A phenylalanine on a strand, with an isoleucine and an arginine nearby, is the landmark of this site on the carboxypeptidase regulatory-like domain-containing protein from a Planctomycetales bacterium. The binder is a 70-residue minibinder with two helices joined by a loop.

Target: MKSLHLMLPLSFCALLALGCGPSGPKTYTASGAVTFDGQPVESGEIIFRAADGAAASWEGKIEGGKYSLQATAGAKRVEITARRQTASPAAADSGEPAIQFESYIPEQYNEKSTLTAEVSADGDNVFDFNLTP

Starting binder: DLRFLRRFFRRNRRYFRRRFRQLRRNIYSIQQDMRRARSRLQRRSLQQQLQQLLAQYYFYAFMLRYFERR

Structure prediction before any mutation:
Amino acid sequence: MKSLHLMLPLSFCALLALGCGPSGPKTYTASGAVTFDGQPVESGEIIFRAADGAAASWEGKIEGGKYSLQATAGAKRVEITARRQTASPAAADSGEPAIQFESYIPEQYNEKSTLTAEVSADGDNVFDFNLTP
Amino acid sequence: DLRFLRRFFRRNRRYFRRRFRQLRRNIYSIQQDMRRARSRLQRRSLQQQLQQLLAQYYFYAFMLRYFERR
């Protein structure tokens, strides 16, 4: 009568099994510092994209001018974005805090990026990016 | 007390209007960046920034709507 109940537990177990096996190529930690105009990028995003035509990408947070992410070995095209918090002019007059966020990394380092990194199985994979206006 | 809040709004009316306009412009800018977000991390960061601005936006919108007739 309740064959539907039997199928549900089996289907649920099959979904759990999807997470058990090795599924991807080996990844390596890539890390480094990011500056813009000589100043650390305090908060932002960094993306490593496969340079070989694959659609794969790996991403990390930039915090305090540093990042760390996991990526496969090989050539990567690197994209960097960030926004910074600035004070509103109106808040300066009143002395009250006011929040404003500004994007400040030029498109040559994200949409039109030519930045690269070569992730190696044998290396320490430290890539610093010192960006200019 | 509503009388205190009304007096406070009147004294700072130009500030509330200026801040509301600045918030609207910044929120619009962040929403445009979210449409062009290039990664999940970037979208998440923009969403967090947007939430901070929206909290202030609704406060000033409430103040302007509720007290502007006075």

Every structure and outcome here comes from computation, with no affinity measured.

Assuming the binder acquires R19L/Q42T, the complex is predicted to be less stable. In the starting design, R19 on helix 1 rests on target A98 and hydrogen-bonds to the I99 backbone, while Q42 on helix 2 lies against target E45 and T81. Leucine cannot make that hydrogen bond, but the variant has no reliable pose and neither mutation can be singled out. The start remains the running best.

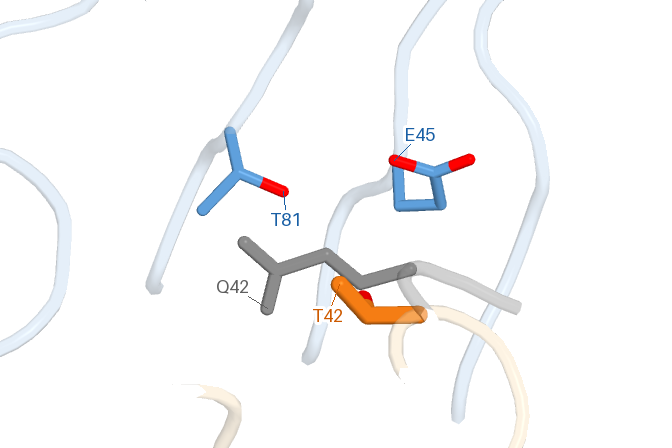
Q42T beside target E45 and T81, with the old side chain gray, the new one orange and target residues blue. These views use one predicted model apiece and draw its polar contacts as dashes; the discussion ignores those that don't recur across predictions.

In the Y15R variant, predicted recognition of the target improves, making it the running best. On helix 1, the tyrosine touches target S94 and hydrogen-bonds to E96, whereas arginine only grazes A90 and D93. Elsewhere, binder L41 gains contact with target E45, and binder S45 hydrogen-bonds to target R83. Binder I30 loosens from target F101, and binder D33 loses its salt bridge to R83. A positive charge may suit the acidic stretch near position 15, though these mixed changes give no clear explanation.

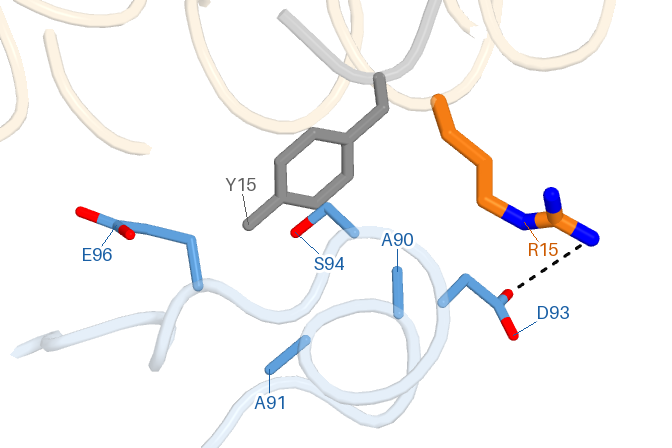
Y15R with target A90, D93, S94 and E96.

For this binder, N26Y/Q42E/L46D/L53V is predicted to hinder binding greatly and is dropped. Binder N26, on helix 1, hydrogen-bonds to the target F101 backbone. On helix 2, L46 leans on target R83 and L53 on target I99 and F101. The variant cannot be placed with confidence, but plausible costs include a bulky ring at 26, an acid beside target E45 and reduced hydrophobic contact.

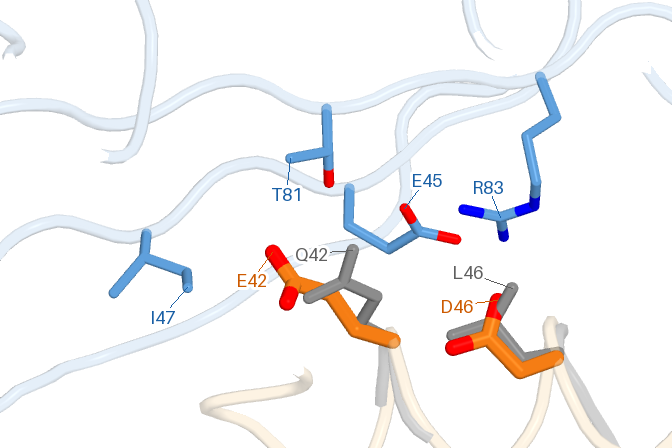
Q42E and L46D laid onto the earlier pose, near target E45, I47, T81 and R83.

With N26S, the modelled binder holds the target less firmly, so N26 stays. Besides bonding to the backbone, the asparagine sits against target Q100 and F101. Serine may be too short to do both jobs, although no dependable pose confirms this.

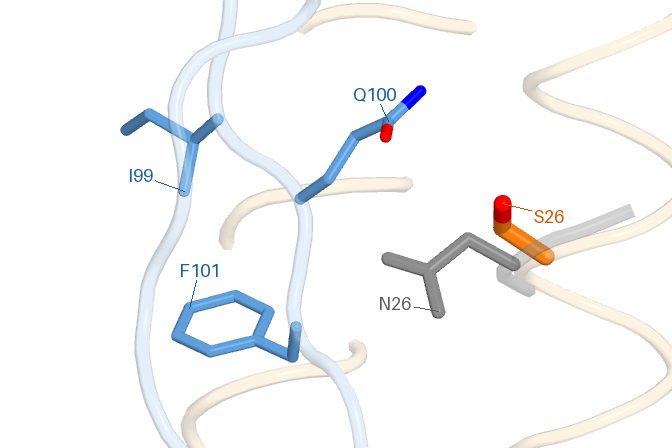
N26S beside target I99, Q100 and F101.

Q42N seems to diminish predicted affinity sharply and is discarded. Asparagine keeps the amide that glutamine brings to target E45 and T81 but holds it closer to the helix. That placement may suit the patch poorly; the new contacts are unresolved.

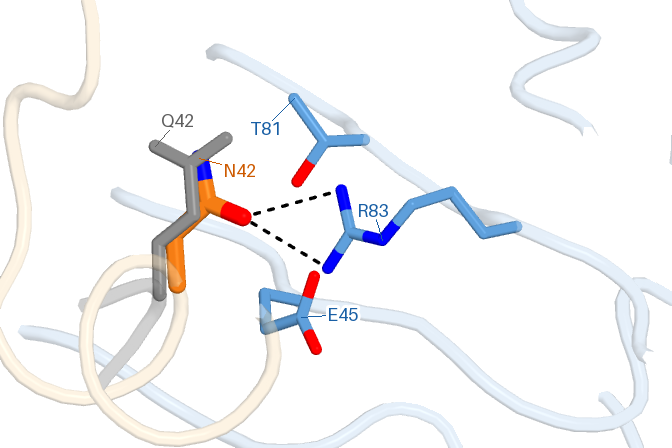
Q42N with target E45, T81 and R83.

R19Y/N26S/R38L/Q56A is computed to be an affinity-reducing change, so the running best stands. Binder R19 only skims the target at this stage, but loop residue R38 forms a salt bridge with target E79. Q56 on helix 2 contacts target I99 and hydrogen-bonds to the P97 backbone. Leucine and alanine cannot supply those polar side-chain interactions, and N26S is already unfavorable alone. The variant's placement is uncertain, as is each mutation's share.

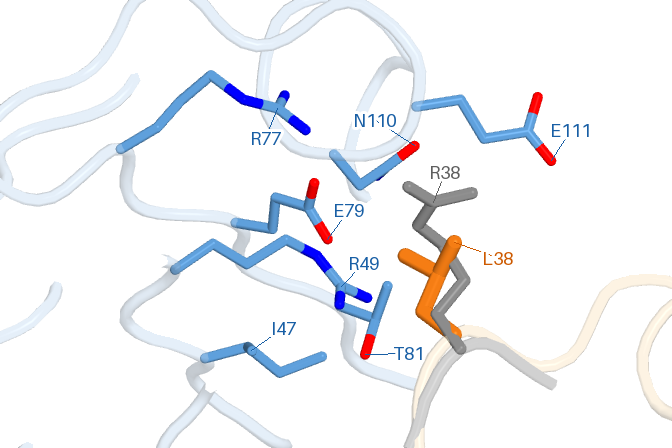
R38L among target R49, R77, E79 and E111.

If the binder takes on D33E, the complex is expected to be much less stable, and the variant is set aside. D33 on helix 1 makes only glancing contact with target S103, and glutamate keeps its charge while adding a methylene. No trustworthy pose emerges, and the old contact does not explain so large a drop.

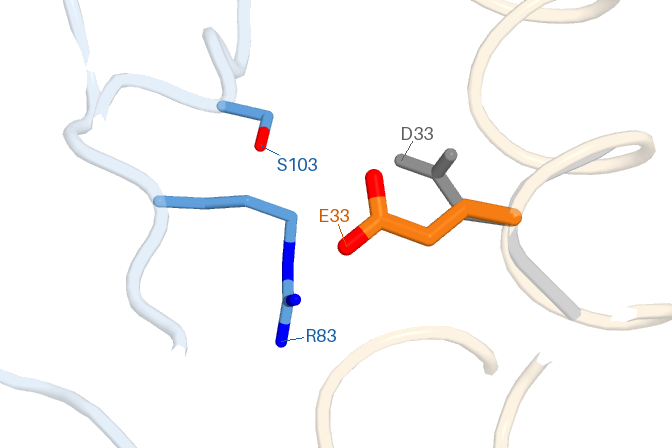
D33E laid onto the earlier pose, beside target R83 and S103.

In the Q42T/Q49E variant, predicted recognition is far poorer than in the running best. Q49 on helix 2 hydrogen-bonds to target R83 and lies against both it and F101. Glutamate could pair with the arginine, but it also brings charge next to an aromatic ring, while threonine changes the fit at target E45 and T81. With no settled structure, the cause stays open, and the pair is not kept.

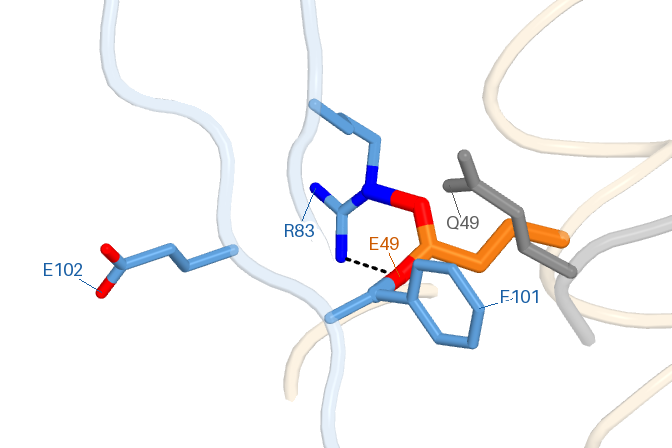
Q49E with target R83, F101 and E102.

For this binder, D33E/Q52I is predicted to help binding, and both mutations join the running best. E33 hydrogen-bonds to target S103, and I52 on helix 2 takes over glutamine's contact with target F101. Binder R15 gains a salt bridge to target E96, and binder Q56 a bond to the target A98 backbone, while binder F8 leaves target S94. Since D33E alone fares badly, Q52I makes the difference in this pairing, probably because a hydrocarbon side chain suits the phenyl ring better than an amide.

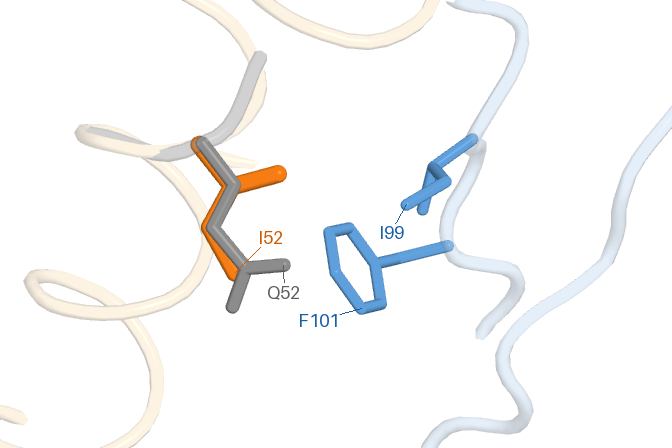
Q52I beside target I99 and F101.

With S39Q/S45R/I52W/Q56V, the binder is expected to hold the target far less firmly, and none is retained. Loop residue S39 hydrogen-bonds to target E59, binder S45 to target E45 and R83, and binder Q56 to the target backbone at A98 and I99. Larger residues at 39, 45 and 52 may crowd the interface, and valine cannot replace glutamine's bonds. This is inference, as the variant finds no convincing pose.

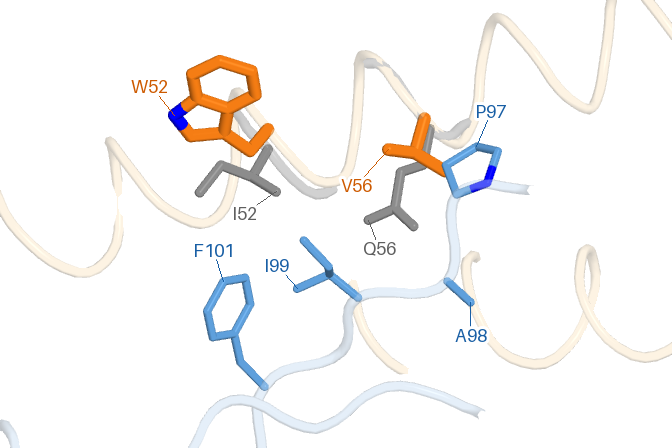
Q56V and I52W laid onto the earlier pose, with target P97, A98, I99 and F101.

R38A appears to cut predicted affinity severely, so the arginine stays. Its backbone hydrogen-bonds to target R49, and its side chain pairs with target E79 despite R49's nearby positive charge. The alanine variant's position is unclear, but the result suggests that the salt bridge and packing outweigh the repulsion.

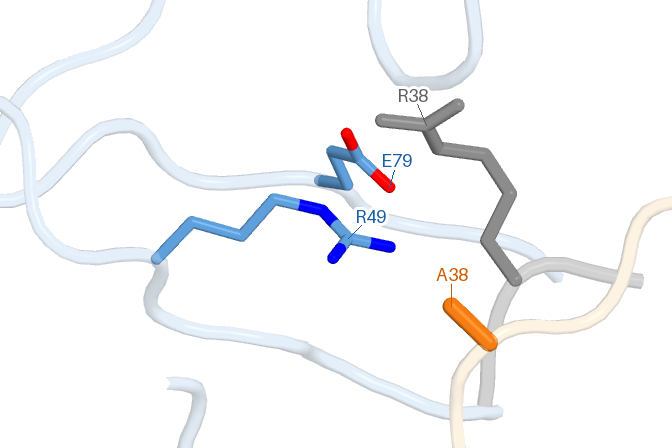
R38A with target R49 and E79.

R19K/Q56H is a strongly affinity-reducing change in the prediction and is not adopted. K19 keeps arginine's salt bridge to target E96 but loses the hydrogen bond to S88 and contact with A91. H56 still touches target I99, without glutamine's bonds to the A98 and I99 backbone. Binder F16, F59 and Y60 also lose contacts at target E96 and P97, suggesting that this end of the interface loosens.

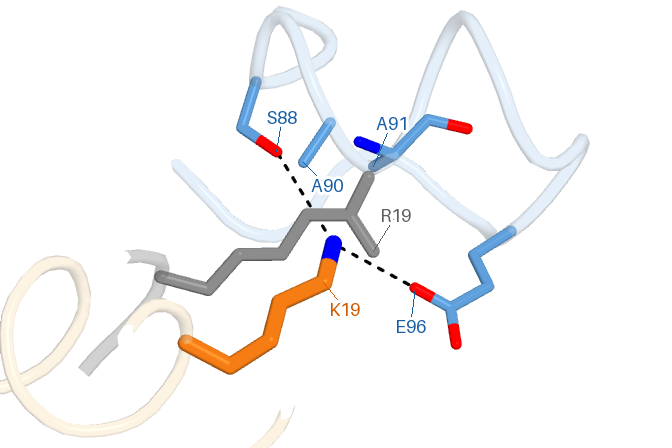
R19K near target S88, A90, A91 and E96.

Assuming the binder acquires I30V, the modelled complex is less stable, and isoleucine is kept. I30 on helix 1 brushes target R83 and F101, while the smaller valine makes no lasting contact. That light touch may matter, since a new salt bridge from binder R40 to target E59 does not rescue the variant.

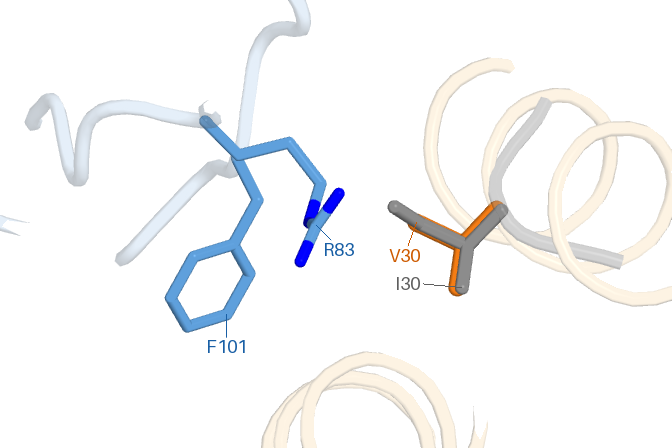
I30V beside target R83 and F101.

In the Q42T/S45T/L46I/Q47R variant, predicted recognition improves, and all four helix 2 mutations enter the running best. T42 keeps contact with target E45 but gives up T81, and T45 loses serine's hydrogen bonds to target E45 and R83. I46 rests on R83 as leucine does, and neither residue at 47 steadily meets the target. The gains appear on helix 1, where I30 settles against target F101 and E33 forms a salt bridge with target R83. The helices may seat better together, but no single mutation earns the credit.

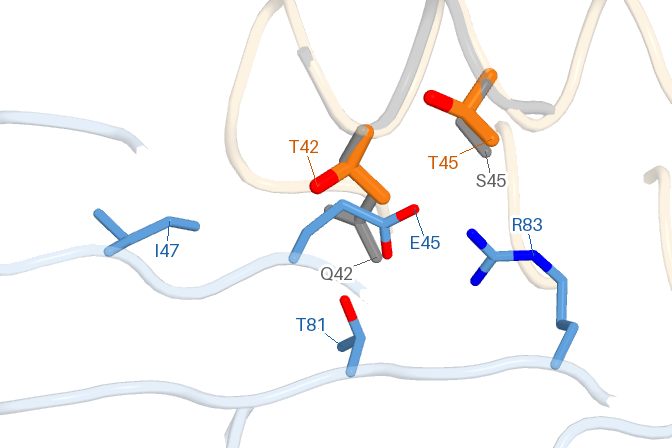
Q42T and S45T with target E45, I47, T81 and R83.

For this binder, Q49E alone hinders predicted binding, so glutamine remains. E49 turns the hydrogen bond with target R83 into a salt bridge and still touches F101. However, binder N26 loses its contact with target Q100 and its bond to the F101 backbone, and binder I30 leaves F101. The new charge pair seems to come at the expense of helix 1.

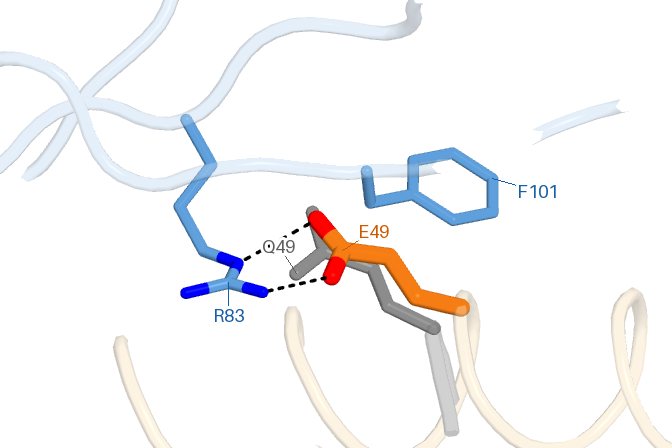
Q49E beside target R83 and F101.

With R19K/Q56H on this newer running best, the modelled binder holds the target far less firmly, and the pair is again rejected. No reliable pose results. R19 makes only faint contacts in the running best, while Q56 still bonds to the target A98 and I99 backbone. That points toward Q56H as the costlier mutation without isolating it.

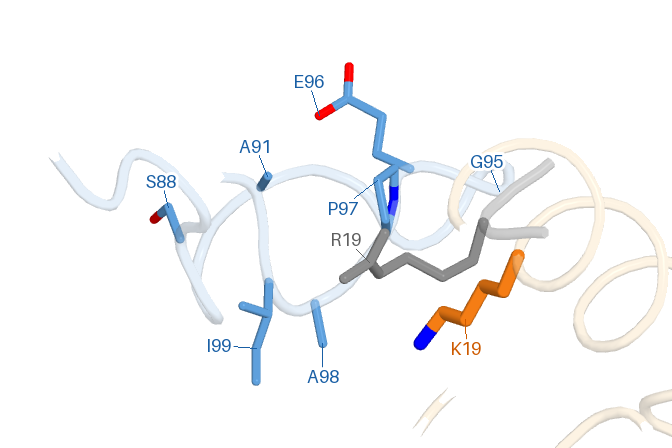
R19K with target S88, A91, E96 and A98.

F16N/N26W/L53I/F59Y seems to diminish computed affinity greatly and is not carried forward. Binder F16 lies against target E96, which binder F59 only grazes, and binder L53 contacts target F101. Tryptophan at 26 is unlikely to reproduce asparagine's compact bond to the F101 backbone, but the arrangement is uncertain and any of the four could contribute.

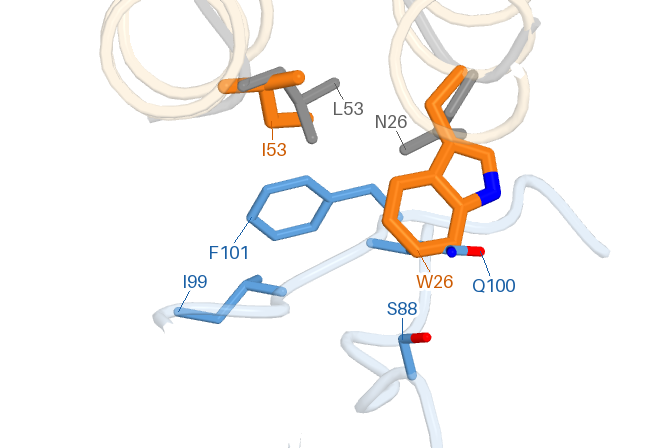
N26W and L53I laid onto the earlier pose, near target S88, I99, Q100 and F101.

The overall best carries Y15R/D33E/Q42T/S45T/L46I/Q47R/Q52I. It is predicted to bind far better than the start, with moderate confidence in the interface.

Final binder: DLRFLRRFFRRNRRRFRRRFRQLRRNIYSIQQEMRRARSRLTRRTIRQQLQILLAQYYFYAFMLRYFERR

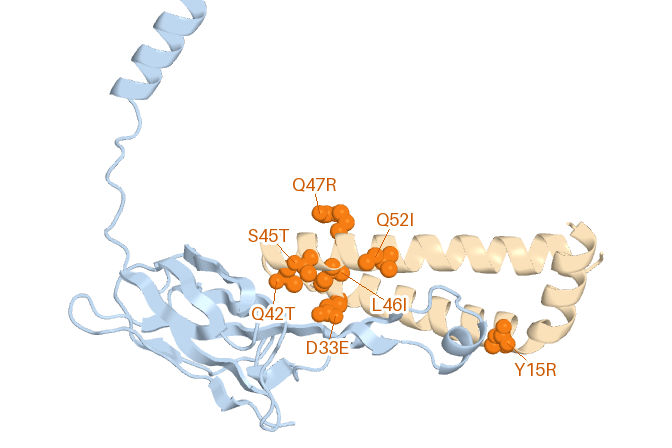
The whole final complex, with the target pale blue, the binder pale orange and side chains that differ from the start as orange spheres.

For this target, the predictions favor aliphatic side chains around F101, supplied by binder I30, I52 and L53. They also favor amides that bond to the target backbone: binder N26 at target F101, and binder Q56 at target A98 and I99. Target R83 is served by glutamine at binder position 49, a hydrophobic residue at 46 and glutamate at 33, the last favored only alongside I52. Binder R38 and R15 pair with target E79 and E96, while the backbone of binder R40 and L41 bonds to target E59.

The predictions disfavor shrinking binder N26, I30 or R38, placing an acid at 49 or asparagine at 42, and every tested combination that replaces Q56. Judge other mutations in context, since D33E and Q42T each appear in both poorer and improved variants.